Researcher: This site mixes exposed hydrophobic side chains with acidic and basic ones across helices and loops, so a binder has to cover greasy surface without leaving buried charges unpaired. The target is an orphan protein from Shewanellaceae, possibly a single domain of it, and the binder is an antibody Fv, numbered sequentially along each chain.

Target: MRLPFYAALITIAISLLAGNATAHQQKEAYTSIVFNQRSGMLEIQHRFYLHDAEHAAQRVIDKNADLIGDPVSREAFAYYAISTFSMQNKQQQPLTLSYVGTELQGKYLWVYQETPISVDMEGFYLKMTALQELWSEQTNHINVERNKRVTSVRLHITDAWQYIGVPKTSE

Starting design: VH: EVQLLESGGGLVQPGGSLRLSCAASGFIFRYYRMSWVRQAPGKGLEWVSAISLSRGKTYYADSVKGRFTISRDNSKNTLYLQMNSLRDEDTAVYYCAKPAVGKPNPDDPDWGQGTLVTVSS VL: DIQMTQSPSSLSASVGDRVTITCQASQDIDDNLNWYQQRPGKAPKLLIFEASNLQTGVPSRFSGSGSGTDFTFTISSLQPEDIATYYCQQDYSDPDTFGQGTKLEIK

Predicted starting complex, target first:
Amino acid sequence: MRLPFYAALITIAISLLAGNATAHQQKEAYTSIVFNQRSGMLEIQHRFYLHDAEHAAQRVIDKNADLIGDPVSREAFAYYAISTFSMQNKQQQPLTLSYVGTELQGKYLWVYQETPISVDMEGFYLKMTALQELWSEQTNHINVERNKRVTSVRLHITDAWQYIGVPKTSE
Amino acid sequence: EVQLLESGGGLVQPGGSLRLSCAASGFIFRYYRMSWVRQAPGKGLEWVSAISLSRGKTYYADSVKGRFTISRDNSKNTLYLQMNSLRDEDTAVYYCAKPAVGKPNPDDPDWGQGTLVTVSS
Amino acid sequence: DIQMTQSPSSLSASVGDRVTITCQASQDIDDNLNWYQQRPGKAPKLLIFEASNLQTGVPSRFSGSGSGTDFTFTISSLQPEDIATYYCQQDYSDPDTFGQGTKLEIK
């Protein structure tokens, strides 16, 4: 599985939208949803601040979680994280998302998913609640990118499913 | 909506056995550390046992170690507590508990309603 | 095991009073301290987690503070529905020990 190469290209774009890290909690996470026409896959990339992710893992999953030193802990967090993310098509039918893997990169933990691109993806209903059970200020940013254009939504603890449109290919 | 429903309590003689169940719904059960907490009549709360996702690690209070076994069946979203060699001091209401974290819906329970275990001759 | 010493064991106060309950851990637990409310005949309800985080739907008159070994739980203006027993709990290290509880009554 060759996940790192996808992540590296998309990570740079997401990083430009993130605020600066502090010594404490950032209370933000970023999910990028990108159309990859070459592979035919819709690529889904969740970026968490590593300190926030490890704190969550220790509180929710296992007090001894060690996301830096233990691959088992990283996989446990990854499964937790993808369980908090759901996508539906415009007809409110669930999309089946495949887990691809994780990557540590500096102060970030990346979690990757994908699903095949279908012929008529105009928008999605999204739910993303990761880390919101640790602090109510957690904002989960969702970006949908197609052809270098981005549509965005922000999800807070009180939000339900939110609709986001896919950027048009041209006017 | 989250639900936690304990069952399997009852009256048992000292030295006997019971198996408690906690049926969970409304969240992705298999990724959560789950706990049992008990309360003897008129007494305070006592943590009993927990089970985590990571390698299925289990943890026990000294008072129950060697006699109680916590387990989970993720395909059935069910937490279990097998209680063997029961003693009078095990008499309590037993609660199934999620970790102490925030919740998006204020109506979701933190713990189940509990199931009563009475150990008496 | 980490011992949790809760004070006072019981307390009577009038509606509108400020109520303070303390909890002391036998070792440094950072902010891994939770406060539960148990009304008579009911399951416990989480009010505050990680020392100071107010749970969703819990009234703002409830608050918590502290870190390390000394923690404080406060009801800024006591209401009749606040009659309950209150417990602190550490979840820093197994076993997740509880304080002995504080029974709160209205005068």

Modeller: Every structure and outcome here is computed, and none is measured. In the starting model, the heavy-chain loops lie against target Val60, Ile61, Tyr80 and Glu133, while light-chain acids face target Arg59 and Lys63.

Researcher: What does heavy-chain K57R do in CDR-H2?

Modeller: Predicted affinity is essentially unchanged. Lys57 only grazes target Asp62, and arginine grazes Asp62 and Asn64 without forming a salt bridge. Light-chain Phe49 loses its packing on target Leu134. The starting design remains the parent sequence.

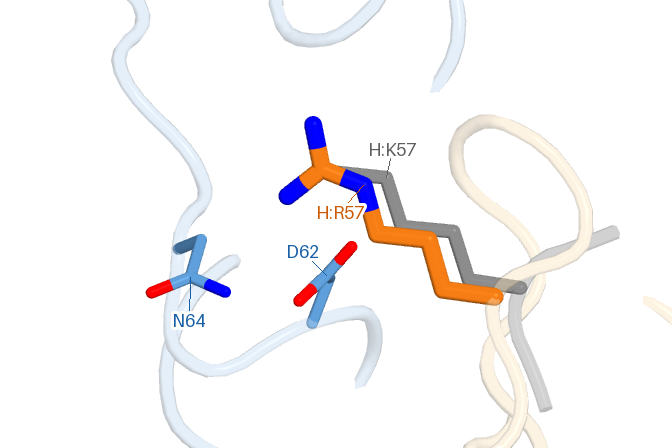
Heavy-chain K57R near target Asp62 and Asn64, with the old side chain gray, the new one orange and target residues blue. The close-ups each come from a single predicted structure, whose polar contacts are dashed; the text goes by what most predictions agree on, which may be fewer bonds.

Researcher: And light-chain D94N+D96S, in CDR-L3?

Modeller: This variant is expected to be a weaker binder and is dropped. Both aspartates form salt bridges with target Lys63, and both replacements are neutral. The variant has no reliable pose, so whether the lost charge is responsible stays open.

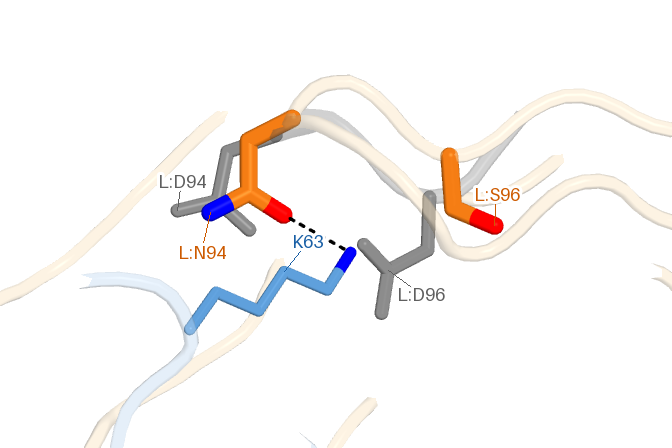
Light-chain D94N+D96S with target Lys63.

Researcher: How does heavy-chain L53R+G102Q fare?

Modeller: Predicted affinity falls sharply. In the parent sequence, Leu53 of CDR-H2 packs against target Ile61, and Gly102 of CDR-H3 makes a backbone hydrogen bond with target Glu133. Arginine may be a poor partner for a hydrophobic isoleucine, but the pose is uncertain and the mutations cannot be separated.

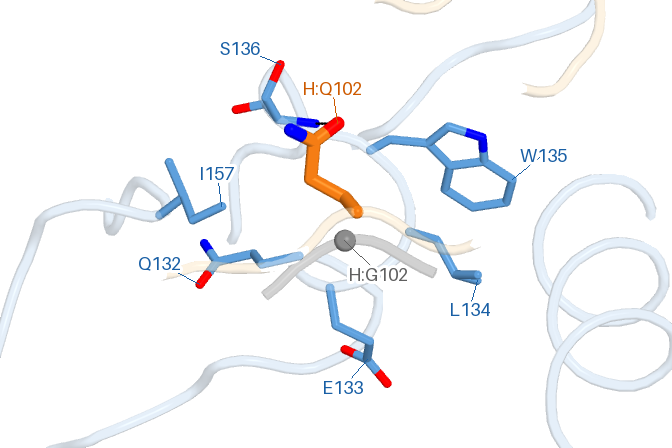
Heavy-chain G102Q near target Gln132, Glu133 and Ser136.

Researcher: What about heavy-chain A100P+G102E, both in CDR-H3?

Modeller: It is inferior by the score. Ala100 hydrogen-bonds through its backbone to target Arg59. Proline restricts the backbone and lacks an amide hydrogen, while glutamate brings negative charge near target Glu133. Either could hurt, though no dependable pose is available to show it.

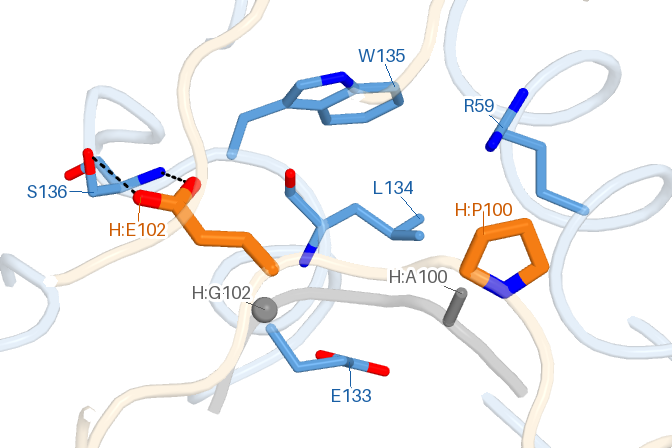
Heavy-chain A100P+G102E near target Arg59 and Glu133.

Researcher: What happens with light-chain Y92K in CDR-L3?

Modeller: Predicted affinity rises, and this becomes the parent sequence. Tyrosine and lysine alike make only marginal contact with target Lys63, so the contacts do not explain the gain.

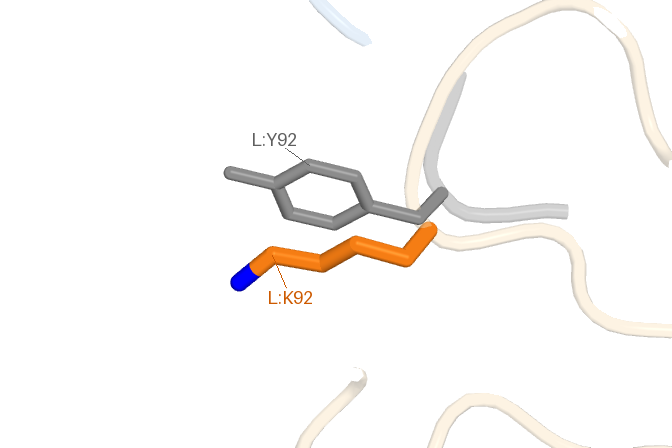
Light-chain Y92K, with no target residue close enough to be drawn.

Researcher: How does heavy-chain K57R behave on that background?

Modeller: The two designs are about level by the score. Lys57 has no consistent target contact here, and arginine just brushes target Asn64. The position appears too peripheral for the choice of base to matter, and lysine stays.

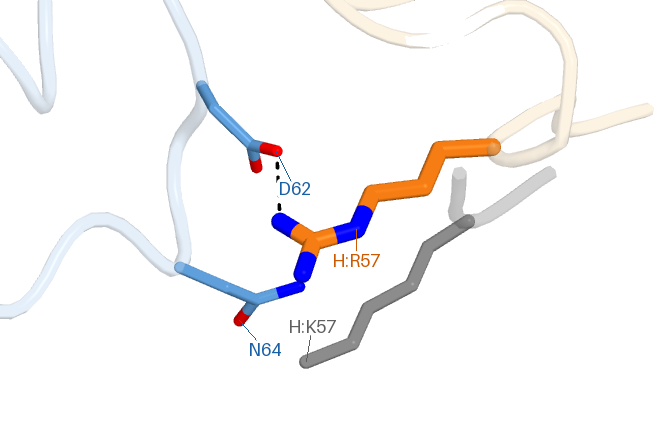
Heavy-chain K57R near target Asp62 and Asn64.

Researcher: What comes of heavy-chain R33I+P99W?

Modeller: The variant is expected to be a much weaker binder. Arg33 in CDR-H1 makes a backbone hydrogen bond with target Val60 and lies against target Lys63 despite their like charges. Pro99 in CDR-H3 packs on Val60. A branched residue and a bulky ring may crowd this stretch, but the variant cannot be placed with confidence.

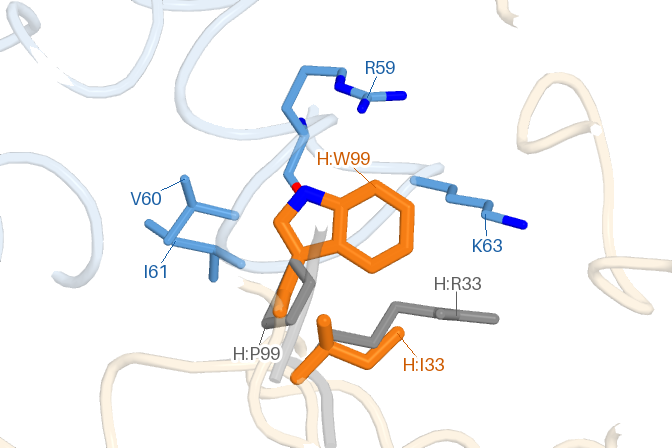
Heavy-chain R33I+P99W laid onto the earlier design's pose, near target Arg59, Val60, Ile61 and Lys63.

Researcher: The next round combines heavy-chain L53V with light-chain D94N.

Modeller: Predicted affinity increases greatly, and both mutations enter the parent sequence. Val53 keeps leucine's packing on target Ile61 and adds a backbone hydrogen bond to it. Asn94 trades the salt bridge with target Lys63 for a hydrogen bond. Heavy-chain Arg33 also gains packing on target Val60 and Ile61 and a hydrogen bond to the backbone of target Arg59. The shorter valine may let the loops settle closer, although neither mutation is tested alone.

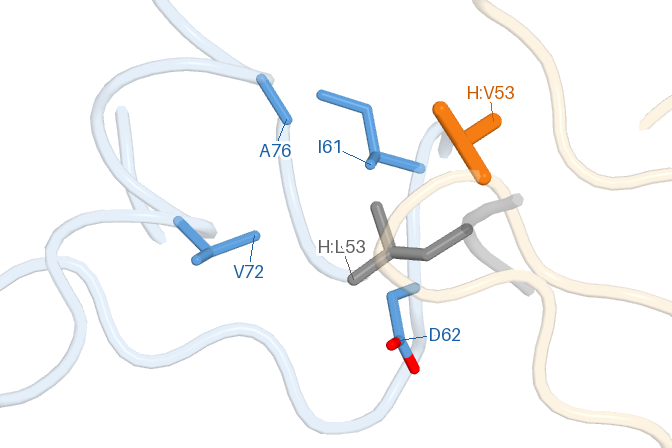
Heavy-chain L53V near target Ile61, Asp62, Val72 and Ala76.

Researcher: And heavy-chain R33K+G102N?

Modeller: Predicted affinity holds about steady, so the parent sequence stands. Lys33 preserves arginine's hydrogen bonds to the target backbone at Arg59 and Val60 and also reaches that of Gln58, suggesting that either long base can serve. Asn102 retains the backbone bond with target Glu133 and adds packing there. Meanwhile, light-chain Asn32 and Asn94 lose their hydrogen bonds to target Arg59 and Lys63.

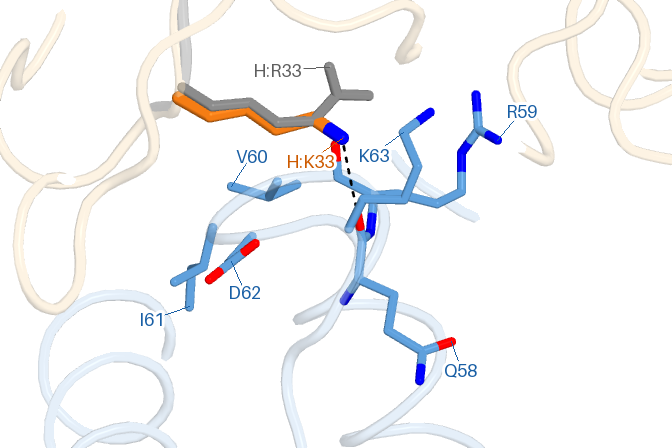
Heavy-chain R33K beside the target stretch from Gln58 to Lys63.

Researcher: What about heavy-chain P99W with light-chain E50N?

Modeller: Predicted affinity decreases. Pro99 touches the target only lightly here, whereas tryptophan packs on target Val60, Ile61 and Lys63. However, the pose shifts, and heavy-chain Tyr31 leaves target Tyr80 and Ser83. In CDR-L2, Glu50 has a salt bridge with target Arg59 and a hydrogen bond to target His55, while asparagine only hydrogen-bonds to Arg59. Either the displacement or the lost charge could outweigh the new packing.

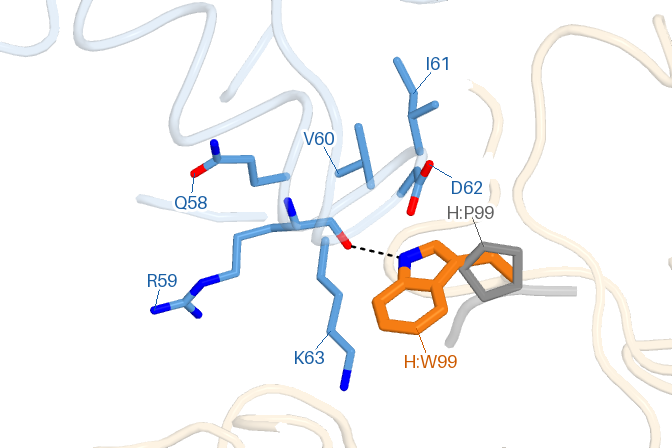
Heavy-chain P99W near target Arg59, Val60, Ile61 and Lys63, with the old binder laid onto the new pose.

Researcher: How does heavy-chain Y59W with light-chain N94D compare?

Modeller: It is far inferior by the score. Tyr59 in CDR-H2 hydrogen-bonds to target Asn64, which tryptophan merely skims. Asp94 restores the salt bridge with target Lys63, yet heavy-chain Tyr31 and Tyr32 lose target Tyr80, and heavy-chain Arg33 loses its bond to the backbone of target Arg59. An extra ion pair evidently does not guarantee a better fit.

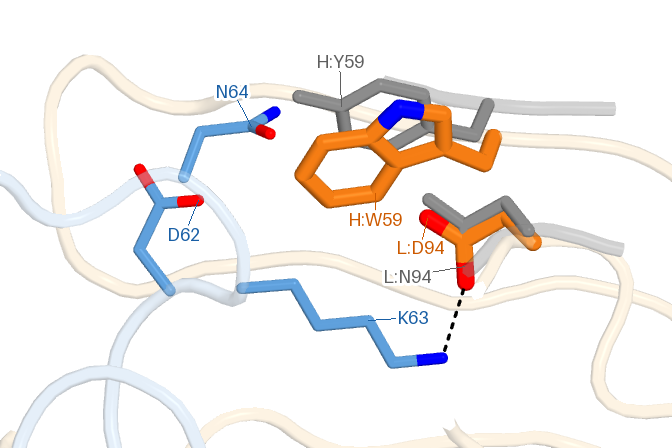
Heavy-chain Y59W and light-chain N94D near target Asp62, Lys63 and Asn64.

Researcher: What does heavy-chain S54I with light-chain D96W give?

Modeller: There is no clear change in predicted affinity, and neither is kept. Ser54 in CDR-H2 makes only glancing contacts, while isoleucine packs on target Ile61, Asp62, Ala65 and Ser73. Trp96 gives up the salt bridge with target Lys63 and finds no stable contact. Gain and loss may cancel, but the result shows that a design can hold its level without an acid at light-chain 94 or 96.

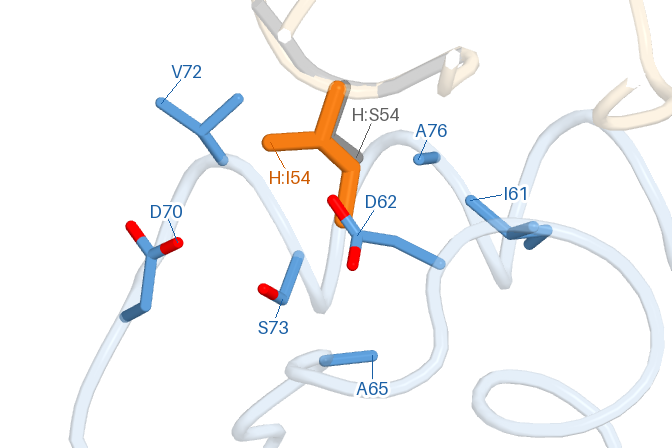
Heavy-chain S54I near target Ile61, Asp62, Ala65 and Ser73.

Researcher: And heavy-chain Y32M alone, in CDR-H1?

Modeller: Methionine is expected to make a weaker binder. Tyr32 packs on target Val60, Tyr80 and Glu133 and hydrogen-bonds to Glu133. Met32 keeps only Val60, and heavy-chain Val101 loses Glu133 too. New CDR-H2 hydrogen bonds to target Asp62 do not compensate. Tyrosine probably suits this mixed surface because it offers both a broad ring and a polar tip.

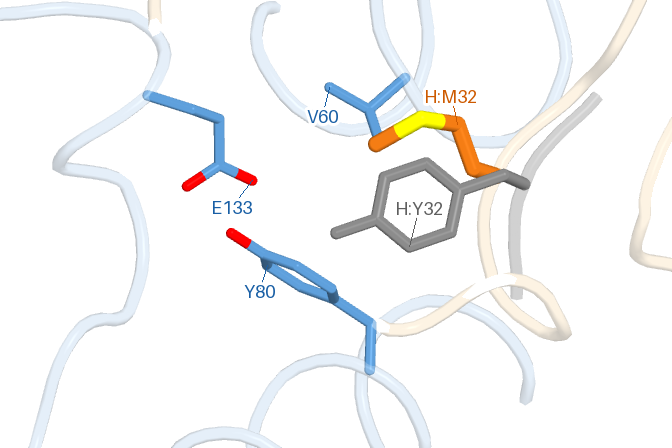
Heavy-chain Y32M with target Val60, Tyr80 and Glu133.

Researcher: Does light-chain I29V in CDR-L1 change anything?

Modeller: Predicted affinity barely moves. Neither residue makes lasting contact with the target, so trimming a methyl group leaves the interface much as it is. Isoleucine stays.

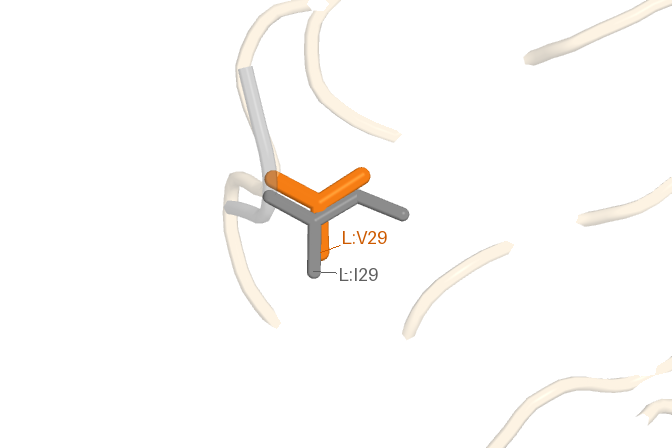
Light-chain I29V, with no target residue near enough to be drawn.

Researcher: What is the result for heavy-chain I28P+G102L?

Modeller: The pair is superior by the score and joins the parent sequence. In CDR-H1, Pro28 packs on target Ser83, which isoleucine only brushes. Leu102 keeps glycine's backbone bond with target Glu133 and adds packing on Glu133 and Ser136. Heavy-chain Pro99 also settles against target Val60. The added packing plausibly outweighs lost hydrogen bonds to target Asn64 and Arg59, though the credit cannot be divided.

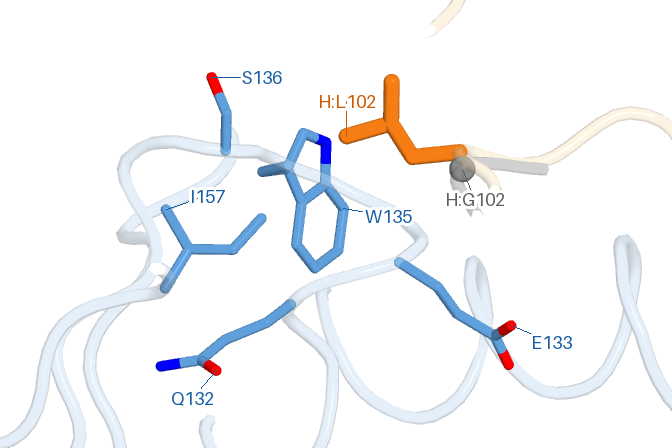
Heavy-chain G102L near target Gln132, Glu133 and Ser136.

Researcher: What about heavy-chain R33D+P99F?

Modeller: Predicted affinity falls steeply, and no trustworthy pose emerges. Aspartate might seem a natural partner for target Lys63, but it is probably too short to reproduce Arg33's packing and its bond to the target backbone. Phenylalanine also adds bulk where Pro99 meets target Val60, so either mutation could be responsible.

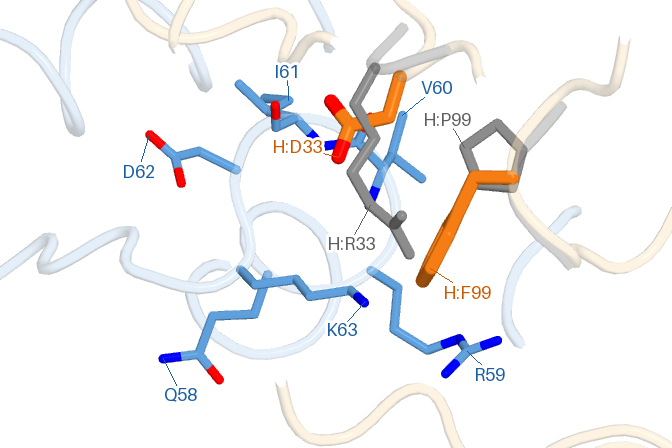
Heavy-chain R33D+P99F laid onto the earlier design's pose, beside target Gln58 through Lys63.

Researcher: And heavy-chain P99H with light-chain F49I?

Modeller: A far weaker binder is expected. His99 packs on target Ile61 instead of Val60. Framework residue Phe49 lightly touches target Arg59, Glu133 and Leu134, and isoleucine has no steady contact. Every larger ring tried at heavy-chain 99 accompanies a decline, suggesting that proline's size or rigidity matters, though each comes with another mutation.

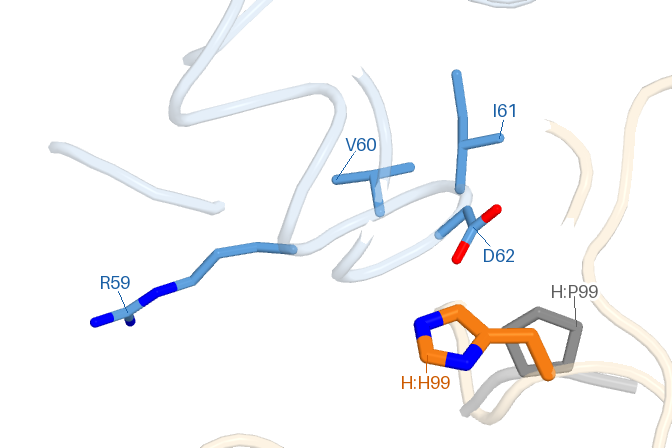
Heavy-chain P99H near target Val60 and Ile61, with the old binder laid onto the new pose.

Researcher: Which design comes out best overall?

Modeller: The one carrying heavy-chain I28P+L53V+G102L and light-chain Y92K+D94N. Its predicted affinity is far above that of the starting design, and its interface is modelled with confidence.

Final design: VH: EVQLLESGGGLVQPGGSLRLSCAASGFPFRYYRMSWVRQAPGKGLEWVSAISVSRGKTYYADSVKGRFTISRDNSKNTLYLQMNSLRDEDTAVYYCAKPAVLKPNPDDPDWGQGTLVTVSS VL: DIQMTQSPSSLSASVGDRVTITCQASQDIDDNLNWYQQRPGKAPKLLIFEASNLQTGVPSRFSGSGSGTDFTFTISSLQPEDIATYYCQQDKSNPDTFGQGTKLEIK

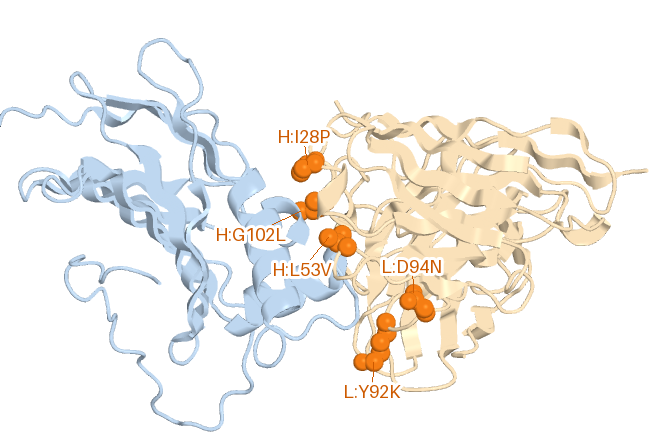
The final complex, with the target pale blue, the binder pale orange and side chains that differ from the start as orange spheres.

Researcher: What does this target want from a binder?

Modeller: The predictions favor a close fit along target Arg59 to Lys63, using backbone hydrogen bonds as well as side chains. That means a long base at heavy-chain 33, a compact hydrophobic residue at heavy-chain 53 against target Ile61, and proline at heavy-chain 99 against target Val60. Heavy-chain Tyr32, whose value a single mutation supports, links target Val60, Tyr80 and Glu133, with heavy-chain Tyr31 covering the Tyr80 helix. Heavy-chain Pro28 and Leu102, favored as a pair, add packing at target Ser83 and Glu133.

In the best model, light-chain Glu50 and Asp91 pair with target Arg59, while light-chain Asp96 and neutral Asn94 meet target Lys63. Light-chain Lys92 is favored for reasons the contacts leave unclear.

Judging mostly from paired mutations, the predictions argue against bulky rings at heavy-chain 99, short side chains at 33, arginine at 53 and proline at 100. They also discourage adding a salt bridge or extra packing when it comes with a loss of the heavy-chain tyrosines' hold on target Tyr80.